Engineer: The target is a leishmanolysin-like peptidase from the oyster Crassostrea gigas: MIRLCQNKLLHGYKFPVYTTEVCPRNQEEWDERSLALNCTESNAFICLPNENLTELLEFCYTESRIRIQEGICLFLYKRYSLVDSYDCRGFTYGCPTASHFSDEIFKYPSCVSLGNRCFLSEPFCNR

The starting binder has 65 residues: ELVTIELELDPDISQEEAELAFYRAFRREFGAFNRRSMELFERELKEFRRQFKNSRRIRLELEKQ

Computed backbone of the complex, before any changes:
């Protein structure tokens, strides 16, 4: 039996934020994590990198699902506890080409795939 | 290119509110973040804090790529 790692609760955010090794990869995993955290439609589940691009974070945000424009990946900025936008038009692959919503992030794995403080899809990124 | 962010802050503003005001001004000027602008923001936030200690009139000159 492989022991599952517990997601670590972080300090310094205005709401509970947990680290995770991987964000949900499909709708079923997304719904499962949302239920596990007791997120709601008004405090919607989301999984995103931090601003340093060193960790993936899962949390119930303070808003309902967010519309995301093409060319954008989201991240959580700790200092302000705000979700904000990263311009992914420089990605070699996987930058979203259509607008979508934050509960569809699992369809865009390049927005949650990190190397050494960088998105793996950026041309300068290394592991 | 060199751009200037100037803020005249309420004398009673808290540091948290002042830093949020700078964040929003930076976002307005630079748009969505990338690696370079994230690094620039964190560096300039330190200078913002230095000026905020003694003033509510803040002036920062930033290099915009």
């Amino acid at each position: 039996m492989i022991r599952l790692c517990q997601n670590k609760l972080l300090h310094g955010y205005k709401f509970p934020v947990y680290t995770t090794e991987v964000c949900p990869r499909n709708q079923e995993e997304w719904d499962e994590r949302s239920l596990a955290l007791n997120c709601t439609e008004s405090n919607a589940f989301i999984c995103l990198p931090n601003e340093n691009l060193t960790e993936l974070l899962e949390f119930c945000y303070t808003e309902s699902r967010i519309r995301i424009q093409e060319g954008i990946c989201l991240f959580l900025y700790k200092r302000y506890s705000l979700v904000d936008s990263y311009d992914c038009r420089g990605f070699t692959y996987g930058c979203p080409t259509a607008s979508h919503f934050s509960d569809e992030i699992f369809k865009y794995p390049s927005c949650v795939s990190l190397g050494n403080r960088c998105f793996l899809s950026e041309p300068f990124c290394n592991r | 290119e060199l751009v200037t962010i100037e803020l005249e802050l309420d004398p009673d503003i808290s540091q948290e509110e002042a830093e949020l005001a700078f964040y929003r001004a930076f976002r307005r000027e630079f748009g969505a973040f990338n690696r370079r602008s994230m690094e620039l923001f964190e560096r300039e936030l330190k200078e913002f804090r230095r000026q905020f200690k003694n003033s509510r009139r803040i002036r920062l000159e930033l290099e915009k790529q």

Where does it sit?

Analyst: Two binder helices and their connecting loop cover target strands bearing Phe75, Tyr77, Leu82 and Asp84 through Asp87, beside loop residues Lys14, Glu51, Arg79 and Tyr80. These structures and binding effects are predictions, so experiments might disagree.

Engineer: Each step changes binder residues, and the partners I name are the target's. Take p.Phe33Met and p.Glu42Ala. Phe33 lies against Phe75, Tyr77 and Asp84; Glu42 hydrogen-bonds to Tyr77 and pairs with Arg79. Would these hurt binding?

Analyst: Yes, they're predicted to hurt. Met33 keeps the backbone bonds to target Ser85 and Asp87 but packs only against Phe75, and Ala42 loses both partners. Either loss could matter.

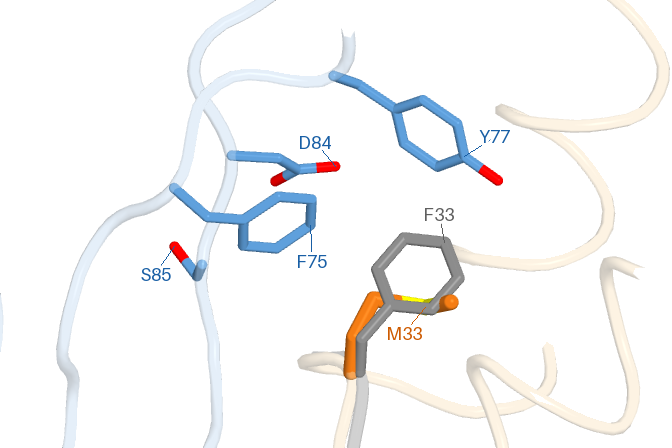
p.Phe33Met near target Phe75, Tyr77 and Asp84, with the old side chain gray, the new orange and the target blue. The close-ups each come from a single predicted structure, whose polar contacts are dashed; a bond that most other predictions lack is treated as absent in the text.

Engineer: Asn34 grazes Tyr86, Arg35 bonds to it through the backbone and touches Phe124, and Leu45 meets Arg79. Are p.Asn34Glu, p.Arg35Tyr and p.Leu45Tyr an upgrade?

Analyst: No, a large predicted downgrade. No reliable bound arrangement emerges, so contacts can't explain it.

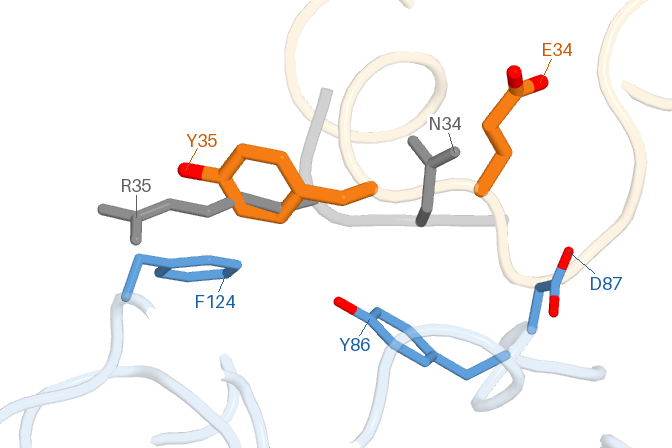
p.Arg35Tyr and p.Asn34Glu on the earlier pose, near target Tyr86 and Phe124.

Engineer: Would p.Glu19Ser, p.Arg27Gly, p.Arg35Phe and p.Phe41Trp compromise the hold? Glu19 brushes Arg79 and Tyr80, Arg27 salt-bridges Asp84, Arg35 meets Tyr86 and Phe124, and Phe41 rests on Tyr77 and Tyr80.

Analyst: Yes, severely, by prediction. Placement becomes uncertain. Glycine removes a charge pair and may loosen the helix, though any of the four could contribute.

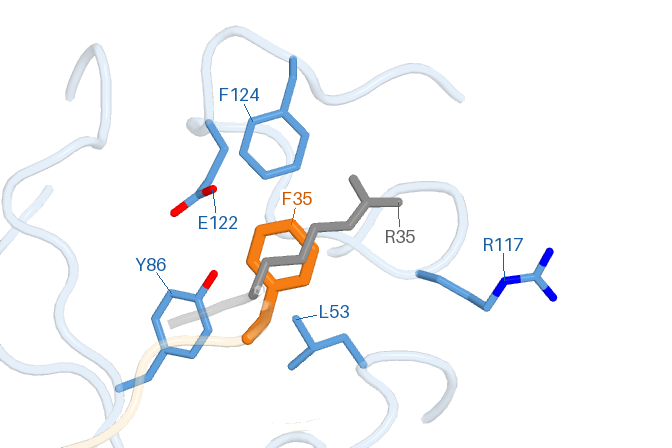
p.Arg35Phe on the earlier pose, near target Tyr86, Arg117 and Phe124.

Engineer: Glu16 pairs with Lys14, Met38 touches Glu51 and Phe75, and Arg43 has no steady partner. With p.Glu16Tyr, p.Met38Leu and p.Arg43Glu, would binding stay the same?

Analyst: No, it's predicted to increase, making this the working design. Tyr16 hydrogen-bonds to Lys14 and packs against it and Tyr80. Leu38 nestles among Phe75, Tyr77 and Tyr86, while Glu43 makes no lasting contact. Covering more aromatic surface plausibly helps.

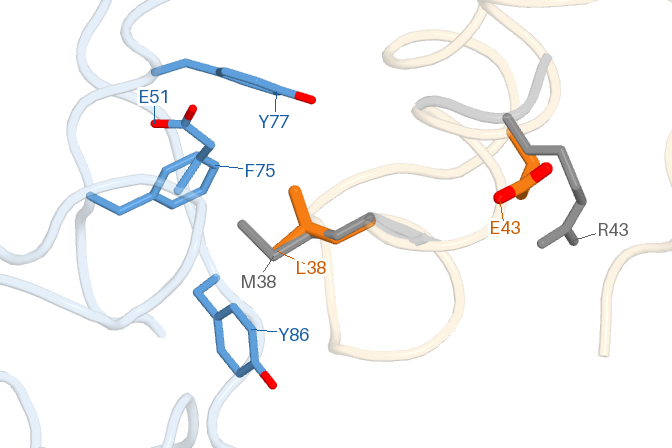
p.Met38Leu and p.Arg43Glu, with target Phe75, Tyr77 and Tyr86.

Engineer: Glu19 skims Arg79 and Tyr80; Tyr23 packs against Tyr77 and Tyr80 and hydrogen-bonds to Asp84. Do p.Glu19Phe and p.Tyr23His favour complex formation?

Analyst: It's strongly disfavoured in the model. Phe19 reaches Tyr77, Arg79 and Tyr80. His23 keeps the Asp84 bond and touches Leu82 but leaves both tyrosines, and binder Leu20 loses Tyr80. The smaller ring may fill this patch poorly.

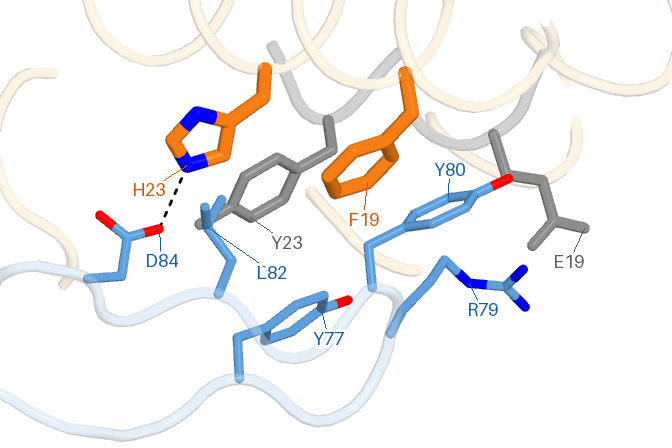
p.Tyr23His and p.Glu19Phe near target Tyr77, Tyr80 and Asp84.

Engineer: Asp12 has no steady partner, and Arg49 sits near the similarly positive Arg79. Would p.Asp12Ser and p.Arg49Ile hurt?

Analyst: No, they should help, by prediction, and both carry forward. Ser12 stays free and Ile49 only grazes Arg79, so relief of repulsion is a likely reason. Binder Glu19 takes over the Arg79 salt bridge from Glu42, and hydrogen-bonds to and packs against Tyr80.

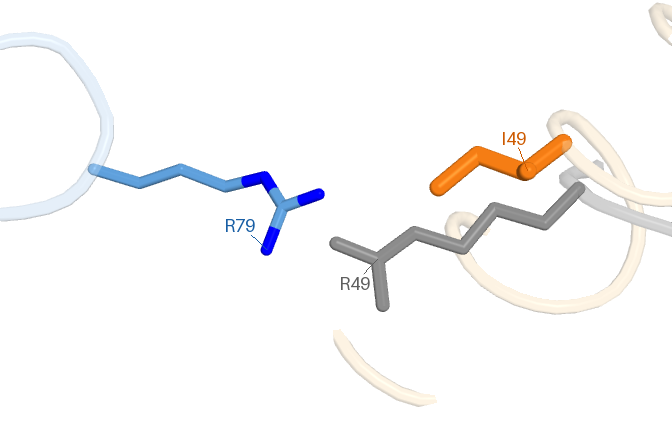
p.Arg49Ile beside target Arg79.

Engineer: Are p.Glu19Gln, p.Arg27Gly, p.Phe33Arg and p.Leu45Ile an upgrade? Glu19 holds Arg79 and Tyr80, Arg27 holds Asp84, Phe33 covers Phe75 and Asp84, and Leu45 meets Arg79.

Analyst: No, a steep predicted downgrade, with no dependable docking. Removing two salt bridges while putting charge against Phe75 could explain it.

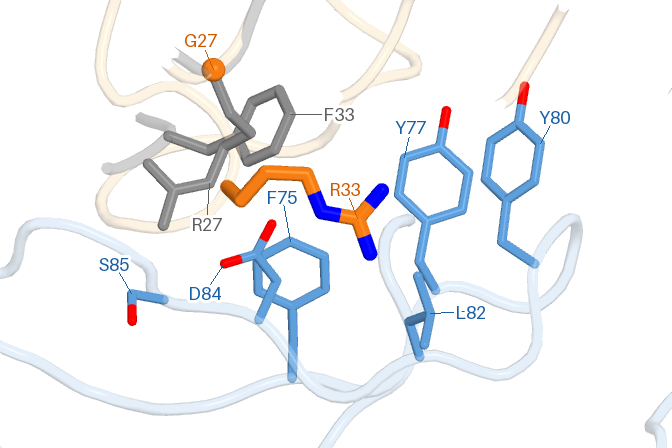
p.Phe33Arg and p.Arg27Gly on the earlier pose, near target Phe75 and Asp84.

Engineer: Glu19, Leu20 and Phe41 all touch Tyr80; Glu19 also pairs with Arg79, and Phe41 meets Tyr77. Would p.Glu19Val, p.Leu20Met and p.Phe41Met compromise the hold?

Analyst: Yes, the modelled hold weakens greatly. Val19 and Met20 still touch Tyr80, but valine can't make glutamate's polar bonds, and Met41 merely brushes Tyr77. Binder Tyr16 also leaves Tyr80, so thinner packing there may contribute.

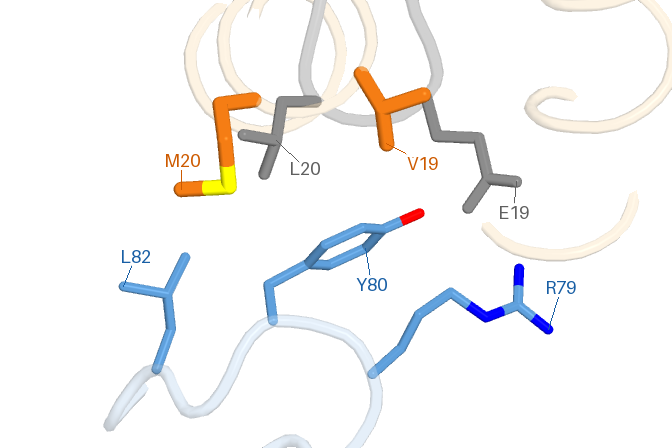
p.Glu19Val and p.Leu20Met near target Arg79 and Tyr80.

Engineer: Tyr16 contacts Lys14 and Tyr80, Leu20 Tyr80, Arg27 Asp84, and Glu42 Tyr77. Would p.Tyr16Lys, p.Leu20Phe, p.Arg27Leu and p.Glu42Asp leave binding unchanged?

Analyst: No, predicted binding falls sharply, and the binder's position is unresolved. Lysine might repel Lys14, and leucine can't pair with Asp84.

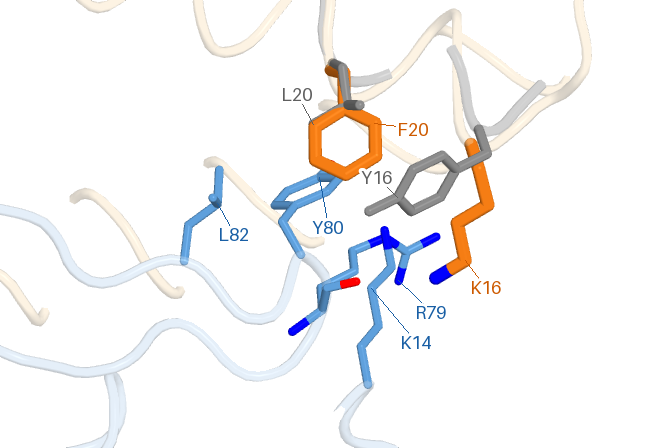
p.Leu20Phe and p.Tyr16Lys on the earlier pose, near target Lys14 and Tyr80.

Engineer: Do p.Tyr16Glu, p.Leu38Met and p.Ile49Arg favour the complex? Tyr16 meets Lys14 and Tyr80, Leu38 now touches Phe75 and Tyr86, and Ile49 skims Arg79.

Analyst: It's computed to be disfavoured. Glu16 pairs with Lys14 but misses Tyr80, Met38 adds Glu51, and Arg49 again puts like charge near Arg79. Binder Glu19 loses its contacts. These reversions suggest the earlier gains owe something to this trio, without separating its members.

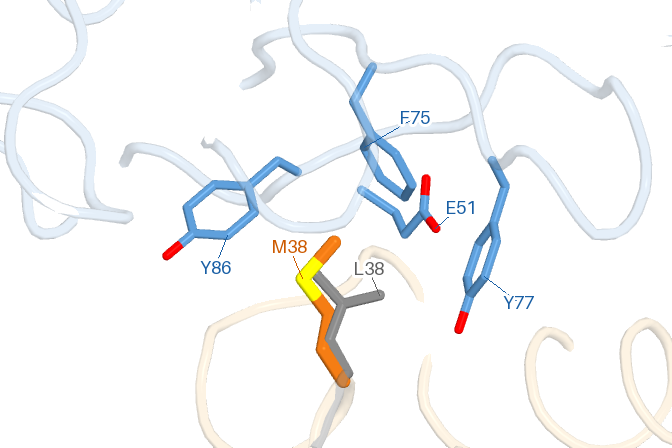
p.Leu38Met near target Glu51, Phe75 and Tyr86.

Engineer: Glu19 binds Arg79 and Tyr80, Tyr23 touches Tyr77 and Tyr80, and both Tyr23 and Arg27 bond to Asp84. Would p.Glu19Tyr, p.Tyr23Phe and p.Arg27Val hurt?

Analyst: Yes, they're predicted to hurt badly, leaving no trustworthy complex. Neither phenylalanine nor valine can hydrogen-bond to Asp84, which may be why.

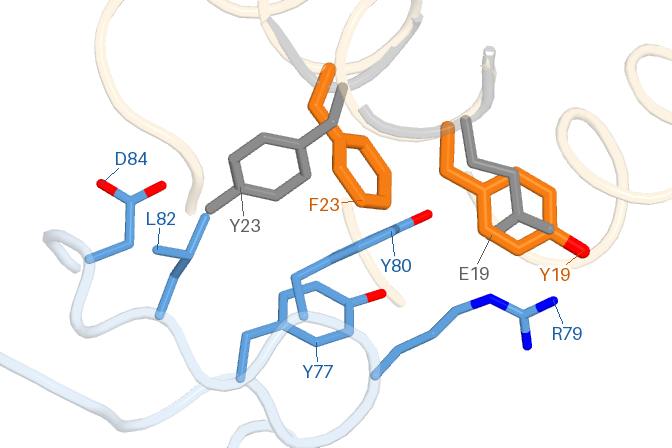
p.Tyr23Phe and p.Glu19Tyr on the earlier pose, near target Arg79, Tyr80 and Asp84.

Engineer: Are p.Tyr23Phe, p.Arg27Phe, p.Ala32Leu and p.Leu38Met an upgrade? Tyr23 and Arg27 share Asp84, Ala32 lies against Ser85 and Asp87, and Leu38 against Phe75 and Tyr86.

Analyst: No, a major predicted downgrade without a settled placement. Asp84 again loses its polar partners, and Leu32 might crowd the strand.

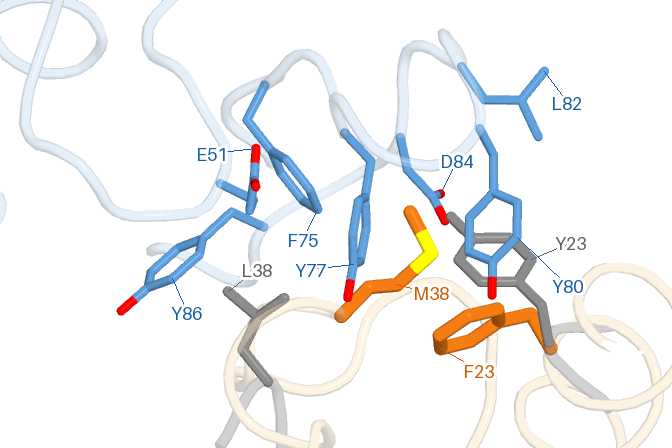
p.Leu38Met and p.Tyr23Phe on the earlier pose, near target Phe75, Asp84 and Tyr86.

Engineer: Tyr23 and Leu38 cover target aromatics, Arg27 pairs with Asp84, and Leu45 touches Arg79. Would p.Tyr23Thr, p.Arg27Leu, p.Leu38Ala and p.Leu45Ala compromise the hold?

Analyst: Yes, drastically in the model, which can't place the binder with confidence. Smaller side chains probably leave gaps along both helices.

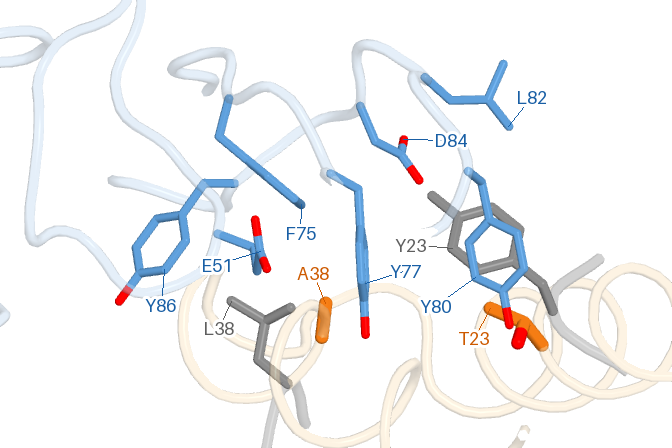
p.Tyr23Thr and p.Leu38Ala on the earlier pose, near target Phe75, Tyr77 and Tyr80.

Engineer: Tyr16 engages Lys14 and Tyr80; Asn34 brushes Tyr86. With only p.Tyr16Lys and p.Asn34Val, would binding stay the same?

Analyst: No, it's expected to drop steeply, with no clear docking. Lysine facing Lys14 is suspect again, but branched valine could also strain the binder's loop.

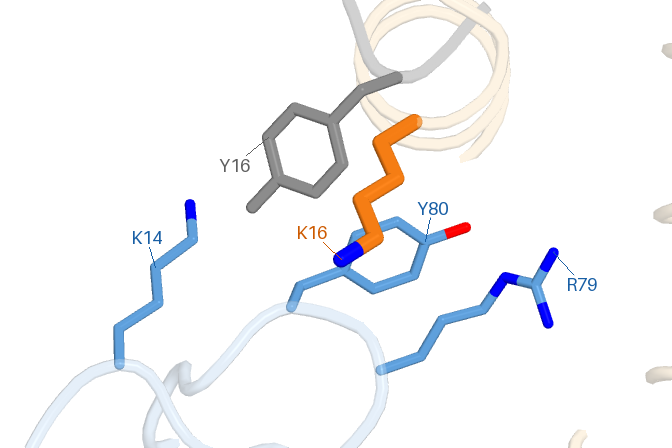
p.Tyr16Lys on the earlier pose, near target Lys14 and Tyr80.

Engineer: Glu19 and Leu20 meet Tyr80, Glu19 also Arg79, Arg27 Asp84, and Glu42 Tyr77. Do p.Glu19Pro, p.Leu20Ser, p.Arg27Thr and p.Glu42Arg favour the complex?

Analyst: It's heavily disfavoured by prediction, and no convincing arrangement appears. Proline may distort the first helix, and Arg42 could repel Arg79.

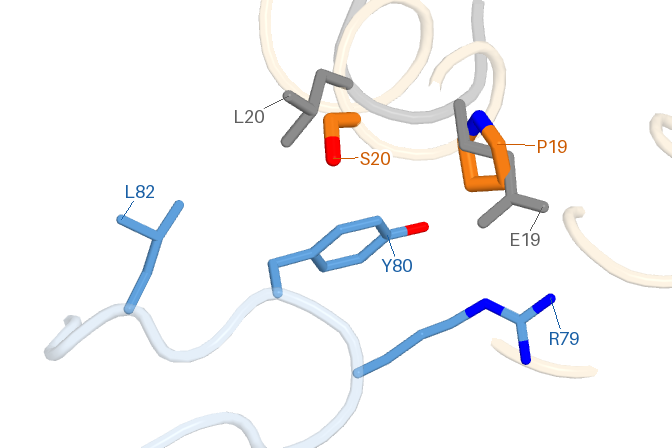
p.Glu19Pro and p.Leu20Ser on the earlier pose, near target Arg79 and Tyr80.

Engineer: Arg27 salt-bridges Asp84, and Asn34 grazes Tyr86. Would p.Arg27Val and p.Asn34Phe hurt?

Analyst: Yes, the predicted harm is large, and the docking unreliable. Every variant replacing either residue fares this way, though neither is ever changed alone.

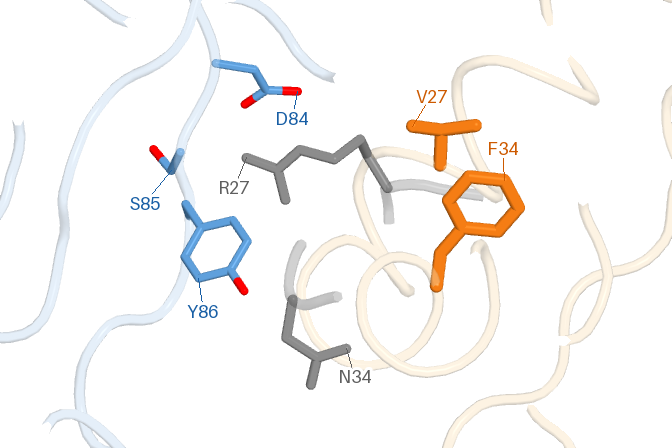
p.Arg27Val and p.Asn34Phe on the earlier pose, near target Asp84 and Tyr86.

Engineer: Tyr16 bonds to Lys14 and touches Tyr80; Phe33 packs against Phe75 and Asp84. Are p.Tyr16Phe and p.Phe33Tyr an upgrade?

Analyst: No, a large predicted downgrade. Both rings keep their packing, but position 16 loses its hydrogen bond, as does binder Glu19 with Tyr80. Tyr33's hydroxyl may be awkward to bury, though the contacts don't fully explain such a drop.

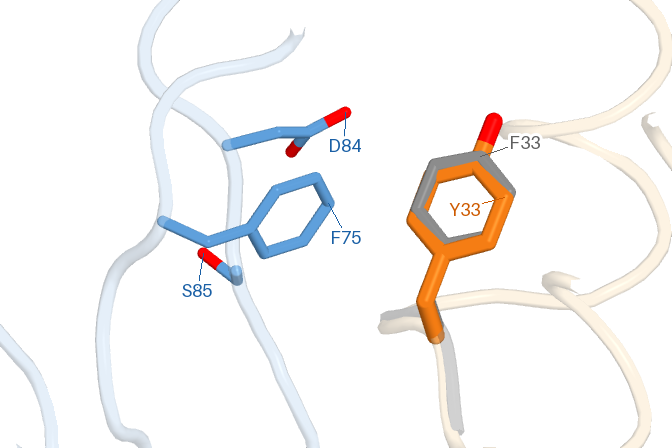
p.Phe33Tyr near target Phe75, Asp84 and Ser85.

Engineer: Tyr23 touches Tyr77 and Tyr80 and bonds to Asp84, while Glu1, Arg24 and Glu44 lack steady partners. Would p.Glu1Gly, p.Tyr23Trp, p.Arg24Phe and p.Glu44Gly compromise the hold?

Analyst: Unlikely; the modelled hold tightens, and all four are kept. Trp23 spans Phe75, Tyr77, Tyr80, Leu82 and Asp84, still hydrogen-bonding to Asp84. Phe24 skims Leu82, the glycines stay unengaged, and binder Leu38 regains Tyr77. Tryptophan's broad ring and donor nitrogen probably help, though that change isn't isolated.

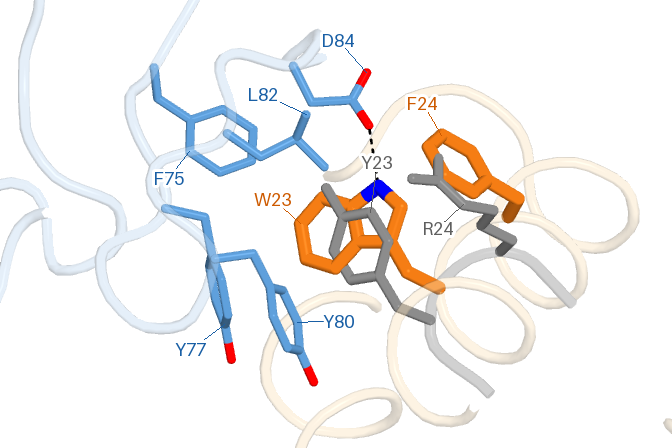
p.Tyr23Trp and p.Arg24Phe near target Phe75, Tyr77, Tyr80, Leu82 and Asp84.

Engineer: Which design comes out best?

Analyst: That one, with a confidently modelled interface and far better predicted binding than the start: GLVTIELELDPSISQYEAELAFWFAFRREFGAFNRRSLELFEEGLKEFIRQFKNSRRIRLELEKQ

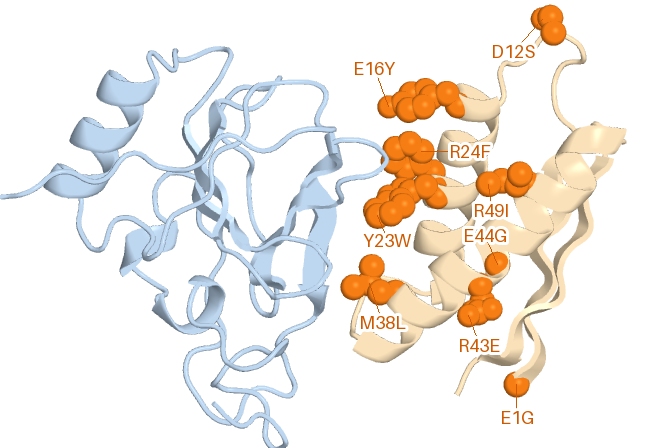
The final complex, target pale blue and binder pale orange, with side chains differing from the start as orange spheres.

Engineer: So what does this target want?

Analyst: The predictions favour covering its Phe75, Tyr77 and Tyr80 with bulky binder side chains: Tyr16, Leu20, Trp23, Phe33, Leu38 and Phe41. Target Asp84 suits a hydrogen-bond donor at binder position 23 and arginine at 27. Target Arg79 suits glutamate at 19, leucine at 45 and an uncharged residue at 49. Binder Glu42 supplies a hydrogen bond to Tyr77, while the backbone at 33 and 35 fastens onto target Ser85 through Asp87, with small Ala32 alongside.

They argue against positive charge facing target Lys14 or Arg79, shrinking the side chains over the aromatic patch, replacing binder Asn34, and leaving target Asp84 without polar partners. Because the changes come in groups, each single-position preference remains an inference.